# Reading swaps in a minibinder against a TfoX N-terminal domain protein

A phenylalanine sits on a loop of the target, a TfoX N-terminal domain-containing protein, where several side chains of an 89-residue helical minibinder gather around it. The site also includes methionine-rich strands, a loop tyrosine and a number of charged residues. Every structure and binding outcome here comes from computation rather than experiment.

Target sequence: MASDPGIVAFILEQIASAGDVRARPMFGEYGLYCDDRMVAMVCDDQLFVKPTPGGRAYVSAGADAGAVDEAPRYPGAKPCLLIDADRWDDADWLAGLVRISAAELPLPKPKAPKPKVPKTPKPRPPR

Starting binder: GEEEHKEFVREIAATGTPDWVEFAIYDLLRAYASRIVELAKKGEDEEELKSEIRGYGGIAKFLEETPELREMFLRINKVVLEQMKKALQ

Computed backbone of the complex, before any changes:
């Protein structure tokens, strides 16, 4: 249904050392960014990290069994790395994963301009 | 409102990766659906319920009429409508 903002704030604290981290609230869930890359999502109080080759290797190196836990955010979606809440308490480890994801993901494309868009709606400040 | 949500979808579609666009659309439609379910179960604010239903329909029409988003929307909408139907049982 939605995610608890307190959980999101906790995750942001745990990954703060990875870089310039922020959460973008969407409509009940949250996108997580590190250095302007969308590295993860929080959906239904669960942390889904966008899969990358380094991220998969990192998660599996830290696990004895079920080396890579992947799940879709909803039935039919592509799988992401589902990070068990037990792992969130290890801030150094979690920040390490986020740093790897940020390094392997491409920068988002610049906002597509609509130059001289009329001032009819409220301002949109995204970059 | 509905117009702000359409503008957000246009922005994320222009700047996001396909996976993140799909996430945003799913979250948006679930937010409308959750609110509709909540209002319908309470039964106390029929005008707000009607407004949220119109908002869902407006967003759905916008997505269905946007060629690059249409197939993604149809998959997501089926899932969201099934979730809403189950929640109202």
């Amino acid at each position: 249904m939605a995610s608890d903002p307190g959980i999101v704030a906790f995750i942001l604290e745990q990954i703060a050392s990875a870089g310039d981290v922020r959460a973008r609230p969407m409509f009940g869930e949250y996108g997580l960014y590190c250095d302007d890359r969308m590295v993860a999502m929080v959906c239904d109080d669960q942390l889904f990290v966008k899969p990358t080759p380094g991220g998969r290797a990192y998660v599996s190196a830290g696990a004895d069994a079920g080396a890579v836990d992947e799940a879709p955010r909803y039935p039919g979606a592509k799988p992401c790395l589902l990070i068990d809440a037990d792992r969130w308490d290890d801030a150094d480890w979690l920040a390490g994963l986020v740093r790897i994801s940020a390094a392997e993901l491409p920068l988002p494309k610049p906002k597509a301009p609509k130059p001289k868009v009329p001032k009819t709606p409220k301002p949109r400040p995204p970059r | 409102g509905e117009e702000e949500h359409k503008e957000f979808v246009r922005e994320i579609a222009a700047t996001g990766t396909p996976d993140w666009v799909e996430f945003a659309i799913y979250d948006l439609l679930r937010a409308y659906a959750s609110r509709i379910v909540e209002l319908a179960k309470k039964g106390e604010d029929e005008e707000e319920l009607k407004s949220e239903i119109r908002g869902y329909g407006g967003i759905a029409k916008f997505l269905e009429e946007t060629p690059e988003l249409r197939e993604m929307f149809l998959r997501i909408n089926k899932v969201v409508l099934e979730q809403m139907k189950k929640a109202l049982q």

Each step applies one or two swaps to the working design, the best variant so far. Swaps always refer to binder residues, and they carry forward only where stated.

## Step 1: Tyr26Asn

Binder Tyr26, on helix 2, rests against target Tyr74. In the model, does Tyr26Asn tighten or loosen the complex?

Result: It loosens the modelled complex greatly, and no reliable pose emerges. A small amide probably cannot replace the contact between two aromatic rings.

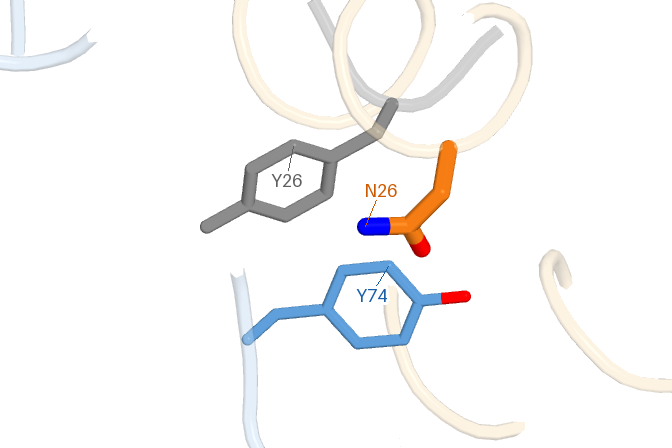
Tyr26Asn beside target Tyr74, with the old side chain gray, the new one orange and target residues blue. Only one of the repeated predictions is pictured each time, with dashes for its possible hydrogen bonds; some don't hold up in repeat predictions, and the text doesn't count them.

## Step 2: Glu22Leu/Val79Trp

On helix 2, binder Glu22 touches and hydrogen-bonds to target Tyr74. On helix 4, binder Val79 meets target Pro75. What does Glu22Leu/Val79Trp do to predicted binding?

Result: It weakens predicted binding sharply, leaving the binder's placement uncertain. Leucine cannot make the side-chain hydrogen bond and tryptophan may crowd the target loop, so either could be responsible.

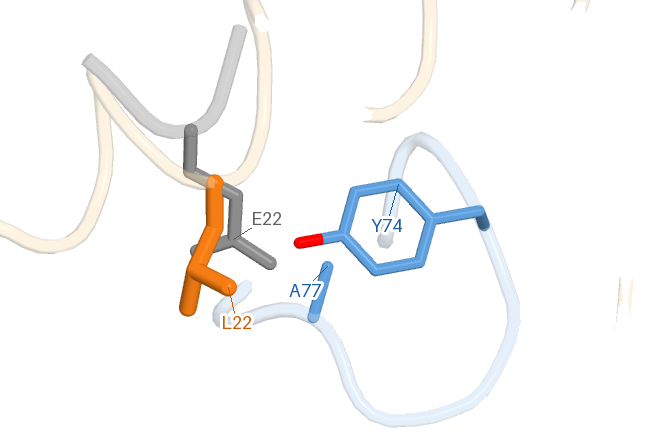
Glu22Leu with target Tyr74 and Ala77.

## Step 3: Phe23Gln/Tyr26Asp

Binder Phe23, on helix 2, lies among target Met26, Glu29, Tyr30, Met41 and Arg73, while binder Tyr26 contacts target Tyr74. In which direction, if any, does Phe23Gln/Tyr26Asp move computed binding?

Result: Steeply downward in the computation, with no dependable pose. Exchanging two rings for polar groups probably strips away much of the nonpolar contact.

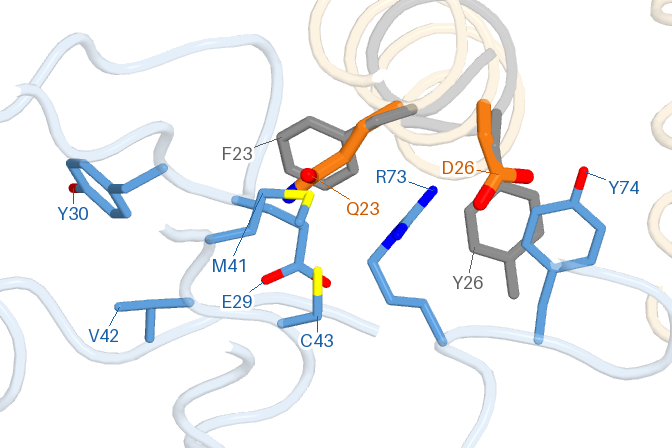
Phe23Gln/Tyr26Asp laid onto the earlier pose, with target residues including Tyr30, Met41, Arg73 and Tyr74.

## Step 4: Glu22Asp/Tyr26Asn

Binder Glu22 and Tyr26 both engage target Tyr74. What effect is Glu22Asp/Tyr26Asn expected to have, and why?

Result: It impairs predicted binding, and the pose is unresolved. Losing the ring is the likely cause, as in step 1. The drop is smaller than with Tyr26Asn alone, though there are no trustworthy contacts to explain why.

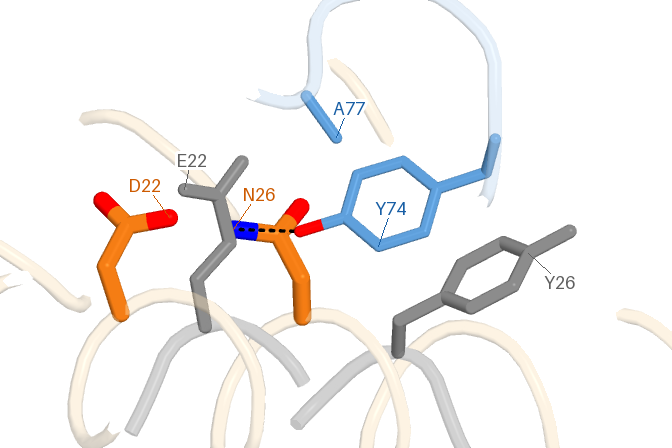
Glu22Asp/Tyr26Asn near target Tyr74 and Ala77.

## Step 5: Phe8Met/Arg30Lys

Binder Phe8, on helix 1, covers target Met26 and Phe27. Binder Arg30, on helix 2, touches target Met1 and forms salt bridges with target Glu29 and Asp44. How does Phe8Met/Arg30Lys compare with the working design?

Result: It is predicted to bind about as well, and the working design stays. The pose shifts, binder Met8 keeps only target Phe27, and binder Lys30 has no steady partner. A new salt bridge from binder Asp27 to target Arg73 may offset the losses.

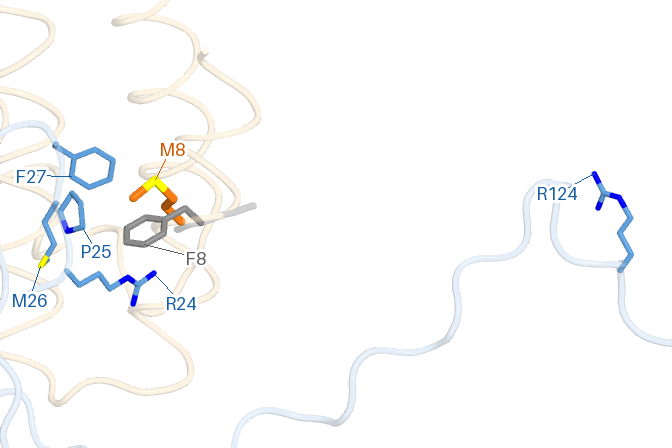
Phe8Met with target Arg24, Pro25, Met26, Phe27 and Arg124.

## Step 6: Glu11Leu

Binder Glu11, on helix 1, only grazes target Lys111. Does Glu11Leu tighten or loosen the modelled complex?

Result: It loosens the modelled complex, which has no reliable pose. So faint a contact hardly explains this, although the negative charge may suit the basic target residues nearby.

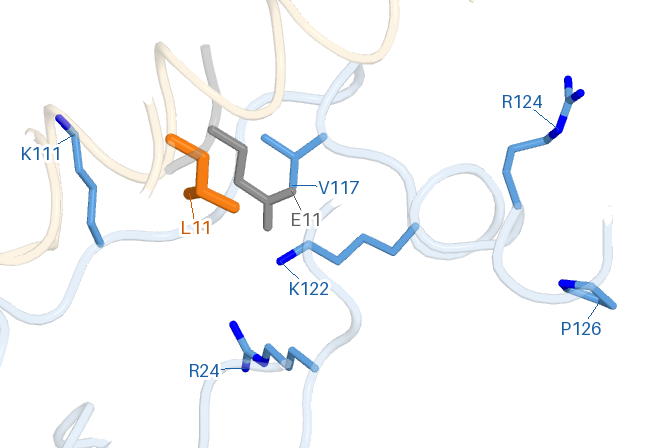
Glu11Leu amid target residues including Arg24, Lys111, Lys122 and Arg124.

## Step 7: Glu22Asp/Asp27Ala

Binder Glu22 hydrogen-bonds to target Tyr74. Binder Asp27, on helix 2, hydrogen-bonds to the backbone of target Phe27, Gly28 and Glu29, close to that glutamate's negative charge. What does Glu22Asp/Asp27Ala do to predicted binding?

Result: It strengthens predicted binding greatly, and both swaps carry forward. Binder Asp22 keeps the bond to target Tyr74 and adds a salt bridge with target Arg73. Binder Ala27 nestles against target Met26, Phe27 and Glu29, and binder Arg75 now reaches target Tyr74 and Gly76. Both the new charge pair and relief of repulsion plausibly help, but their shares cannot be separated.

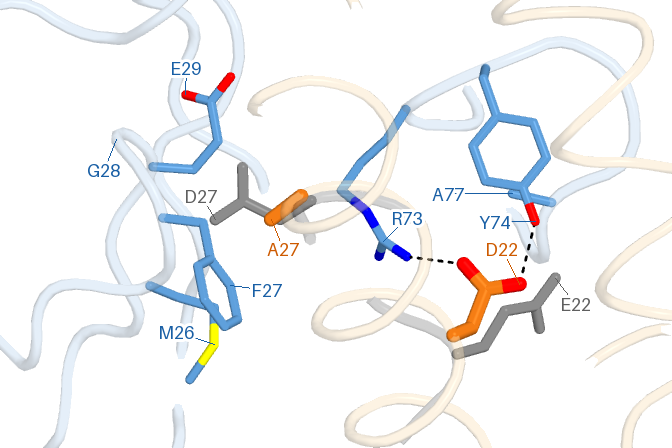
Glu22Asp/Asp27Ala with target residues including Phe27, Glu29, Arg73 and Tyr74.

## Step 8: Leu28Val

Binder Leu28, on helix 2, leans on target Phe27. Which way, if any, does Leu28Val move computed binding?

Result: Downward: computed binding deteriorates. Valine still touches target Phe27, but binder Ala27 loses that ring and binder Arg75 loses its new contacts. The shorter, beta-branched side chain may support the surrounding packing less well.

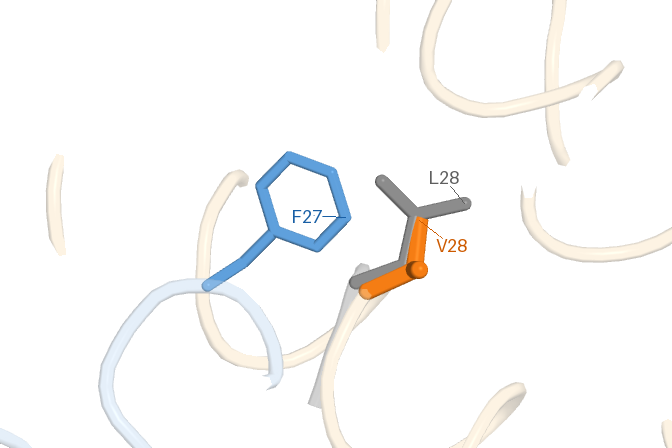
Leu28Val beside target Phe27.

## Step 9: Asp19Phe/Leu28Val

On helix 2, binder Asp19 touches target Lys50, and binder Leu28 touches target Phe27. What effect does Asp19Phe/Leu28Val have in the model?

Result: It impairs modelled binding. In a shifted pose, binder Phe19 spreads over target Lys50, Pro51, Lys78 and Cys80, while binder Ala27 again loses target Phe27. The added surface apparently fails to make up for Leu28Val.

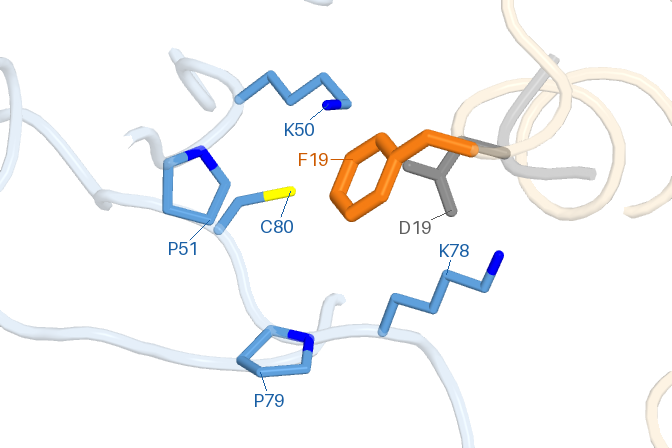
Asp19Phe with target Lys50, Pro51, Lys78, Pro79 and Cys80.

## Step 10: Ala31Leu

Binder Ala31, on helix 2, scarcely reaches target Phe27. How does the Ala31Leu variant compare with the working design?

Result: It is predicted to bind far more tightly and becomes the working design. Binder Leu31 and Val9 now both press on target Phe27, while binder Phe8 and Glu11 gain contacts with target Arg24. The larger nonpolar side chain probably fills a gap beside the target ring.

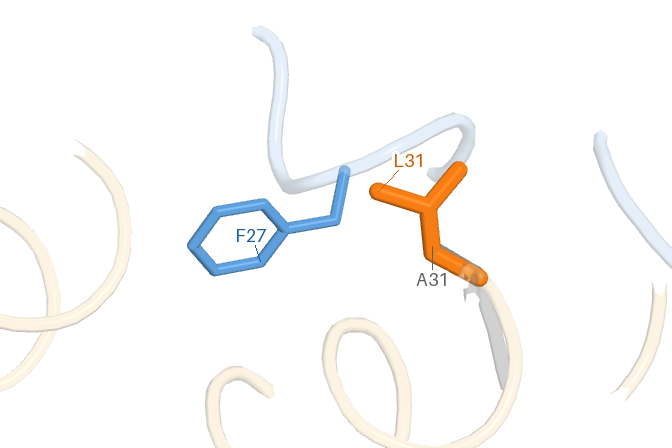
Ala31Leu beside target Phe27.

## Step 11: Glu11Met/Tyr26Phe

Binder Glu11 now forms a salt bridge with target Arg24 and touches target Lys111. Binder Tyr26 lies against target Cys43 and Tyr74. Does Glu11Met/Tyr26Phe tighten or loosen the modelled complex?

Result: It loosens the modelled complex greatly. Binder Phe26 keeps both neighbours, but Met11 finds no lasting partner, the pose moves and helix 1 sheds other contacts. Losing the charge may matter, consistent with step 6, though the missing hydroxyl could also contribute.

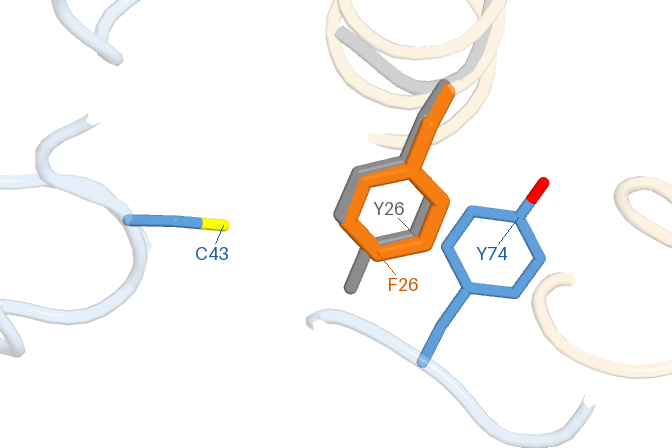
Tyr26Phe with target Cys43 and Tyr74, the old binder laid onto the new pose.

## Step 12: Trp20Glu/Ala27Ser

Binder Trp20, on helix 2, spans target Met26, Gly31, Tyr33, Met38, Ala40 and Met41. Binder Ala27 meets target Phe27 and Glu29. What does Trp20Glu/Ala27Ser do to predicted binding?

Result: It strengthens predicted binding, and both swaps are kept. Binder Glu20 takes over from Glu11 in the salt bridge to target Arg24, hydrogen-bonds to target Tyr33 and still touches target Met38. Binder Ser27 retains alanine's neighbours. Well-placed polar bonds may repay the loss of the large ring, although serine's share is unknown.

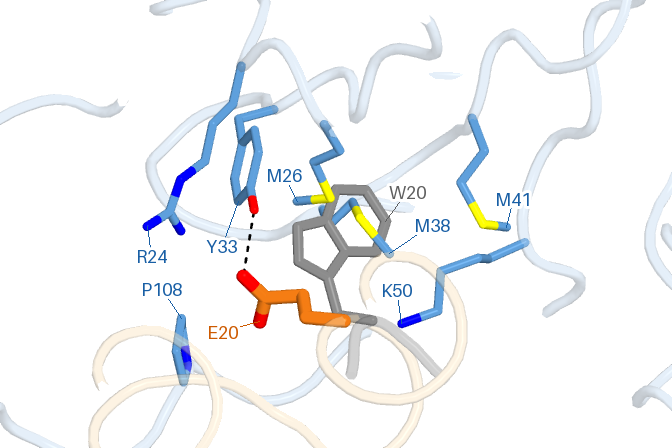
Trp20Glu with target residues including Arg24, Tyr33, Met38 and Met41.

## Step 13: His5Val/Asp22Glu

Binder His5, on helix 1, contacts target Phe27, and binder Asp22 bonds with target Arg73 and Tyr74. In which direction, if any, does His5Val/Asp22Glu move computed binding?

Result: Downward: computed binding worsens. Binder Val5 still meets target Phe27, and binder Glu22 keeps target Tyr74 but lacks the salt bridge. Together with step 7, this suggests that the shorter acid fits better, though neither step isolates it.

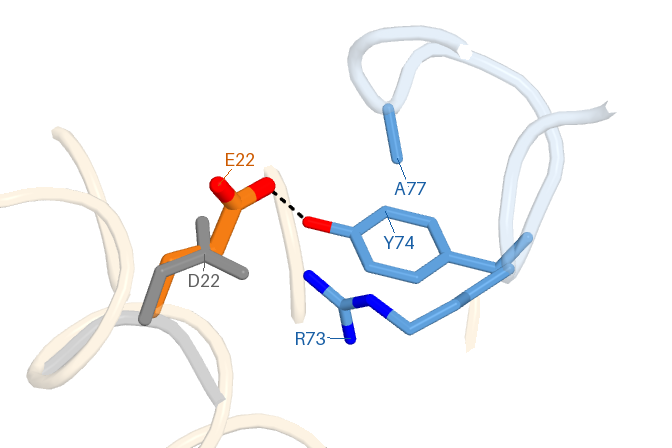
Asp22Glu with target Arg73, Tyr74 and Ala77.

## Step 14: Thr17Val/Ser27Lys

Binder Thr17, in a loop, touches target Pro108, and binder Ser27 sits against target Phe27 and Glu29. What effect is Thr17Val/Ser27Lys expected to have, and why?

Result: It severely impairs predicted binding. Valine keeps the proline contact, and binder Lys27 gains a salt bridge with target Glu29. However, binder Asp22 loses its bridge to target Arg73, and binder Phe23 loses target Tyr30. The long lysine may disturb its neighbours more than its charge helps.

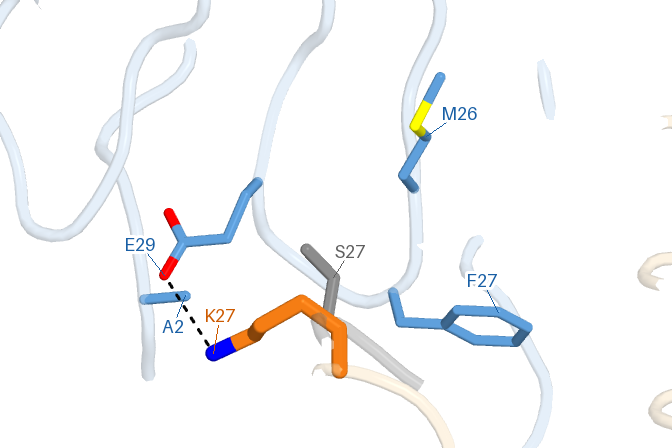
Ser27Lys with target Ala2, Met26, Phe27 and Glu29.

## Step 15: Phe23Asn/Leu31Trp

Binder Phe23 contacts target Met26, Glu29, Tyr30, Met41, Cys43 and Arg73. Binder Leu31 touches target Met1 and Phe27. How does Phe23Asn/Leu31Trp compare with the working design?

Result: It is predicted to bind far more weakly. Binder Asn23 hydrogen-bonds to target Arg73 but gives up target Glu29, Tyr30 and Cys43, while binder Trp31 meets target Phe27 and Pro126. An underfilled site at position 23 would fit step 3, although tryptophan's bulk may also hurt.

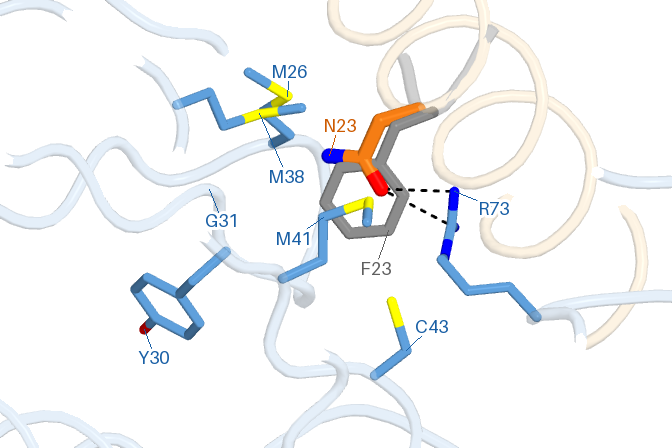
Phe23Asn with target residues including Met26, Tyr30, Met41, Cys43 and Arg73.

## Step 16: Glu20Phe/Ser27Phe

Binder Glu20 bonds with target Arg24 and Tyr33, and binder Ser27 adjoins target Phe27 and Glu29. Does Glu20Phe/Ser27Phe tighten or loosen the modelled complex?

Result: It loosens the modelled complex greatly. Binder Phe20 keeps only target Met38. The new ring at binder position 27 extends to target Met41, Cys43 and Arg73, the pose shifts, and binder Asp22 loses its salt bridge. Lost polar bonds and crowding of binder Phe23 are both plausible causes.

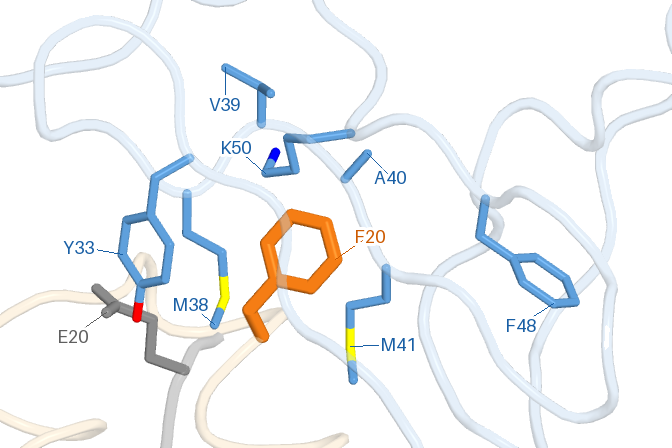
Glu20Phe with target residues including Tyr33, Met38, Met41 and Lys50.

## Step 17: Phe8Trp/Leu31Asp

Binder Phe8 lies across target Arg24, Met26 and Phe27, and binder Leu31 meets target Met1 and Phe27. What does Phe8Trp/Leu31Asp do to predicted binding?

Result: It weakens predicted binding. In an altered pose, both new residues touch target Phe27. Binder Trp8 also reaches target Thr120 and Pro121, and binder Asp31 pairs with target Arg124 and Arg127. These contacts with a probably flexible tail may not repay placing a charge against the ring.

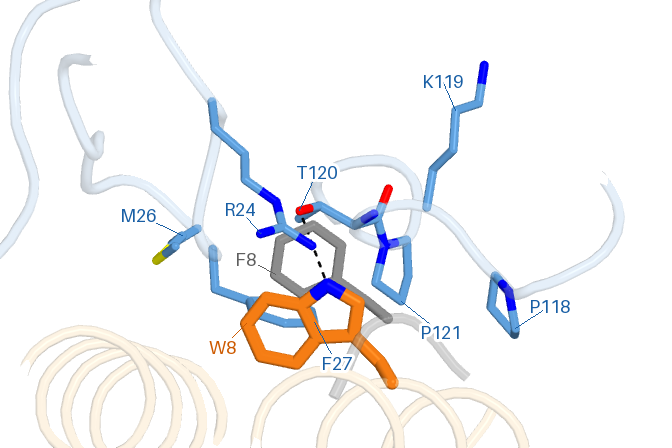
Phe8Trp with target residues including Met26, Phe27, Thr120 and Pro121.

## Step 18: Glu3Tyr/Glu4Asp

Early in helix 1, binder Glu3 has no steady partner, while binder Glu4 forms a salt bridge with target Arg124. Which way, if any, does Glu3Tyr/Glu4Asp move computed binding?

Result: Computed binding shows no clear change, so the working design stays. Binder Tyr3 finds no lasting contact, and binder Asp4 touches target Pro123 in place of the bridge. This edge of the interface probably contributes little.

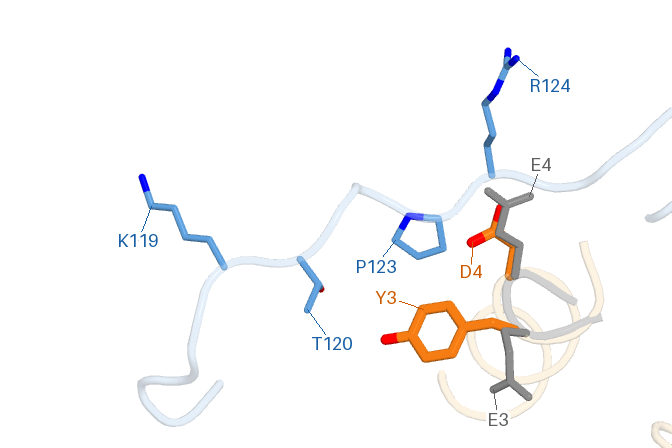
Glu3Tyr/Glu4Asp with target Lys119, Thr120, Pro123 and Arg124.

## Step 19: Ala24Ile/Arg30His

On helix 2, binder Ala24 just brushes target Met26 and Phe27, and binder Arg30 forms a salt bridge with target Asp44. What effect does Ala24Ile/Arg30His have in the model?

Result: It severely impairs modelled binding. Binder Ile24 presses on target Phe27, binder His30 trades the bridge for contact with target Met1, and binder Ile12 and Ser27 each lose a neighbour. Since step 5 tolerates losing the arginine's bridges, crowding by isoleucine is a reasonable but unproven explanation.

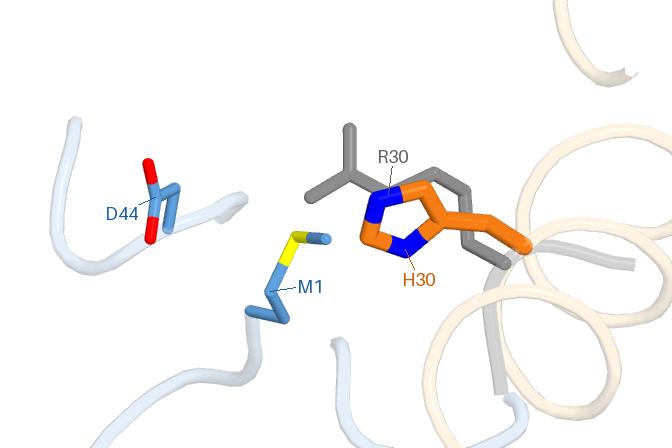
Arg30His with target Met1 and Asp44.

## The resulting design

The best design overall comes from step 12. It differs from the start by Trp20Glu/Glu22Asp/Asp27Ser/Ala31Leu and is predicted to bind far better, with a confidently modelled interface.

Final binder: GEEEHKEFVREIAATGTPDEVDFAIYSLLRLYASRIVELAKKGEDEEELKSEIRGYGGIAKFLEETPELREMFLRINKVVLEQMKKALQ

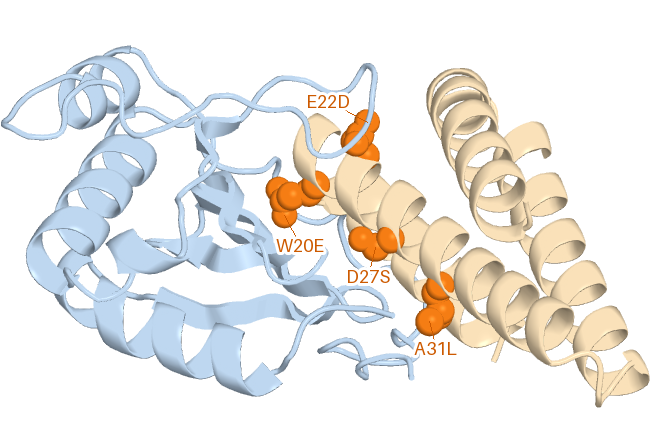
The whole final complex, with the target pale blue, the binder pale orange and side chains that differ from the start as orange spheres.

## What this target wants from a binder

The predictions favor a largely nonpolar collar around target Phe27, formed by binder His5, Phe8, Val9, Leu28 and Leu31. Single swaps support leucine over valine at 28 and over alanine at 31. They also favor aromatic residues on helix 2, with binder Phe23 against the target's strands and binder Tyr26 against target Tyr74.

Around this core, the predictions favor acids facing basic residues: binder Glu11 near target Lys111, binder Glu20 with target Arg24 and Tyr33, and binder Asp22 with target Arg73 and Tyr74. Binder position 27, beside target Glu29, fares best when small and uncharged. The evidence for positions 20, 22, 23 and 27 comes from paired swaps and is less certain.

The models argue against small polar replacements at binder positions 23 and 26, nonpolar residues at 11, and probably bulk at 24 or 27 and charge at 27 or 31. An extra contact or salt bridge does not reliably improve predicted binding when it unsettles the contacts already in place.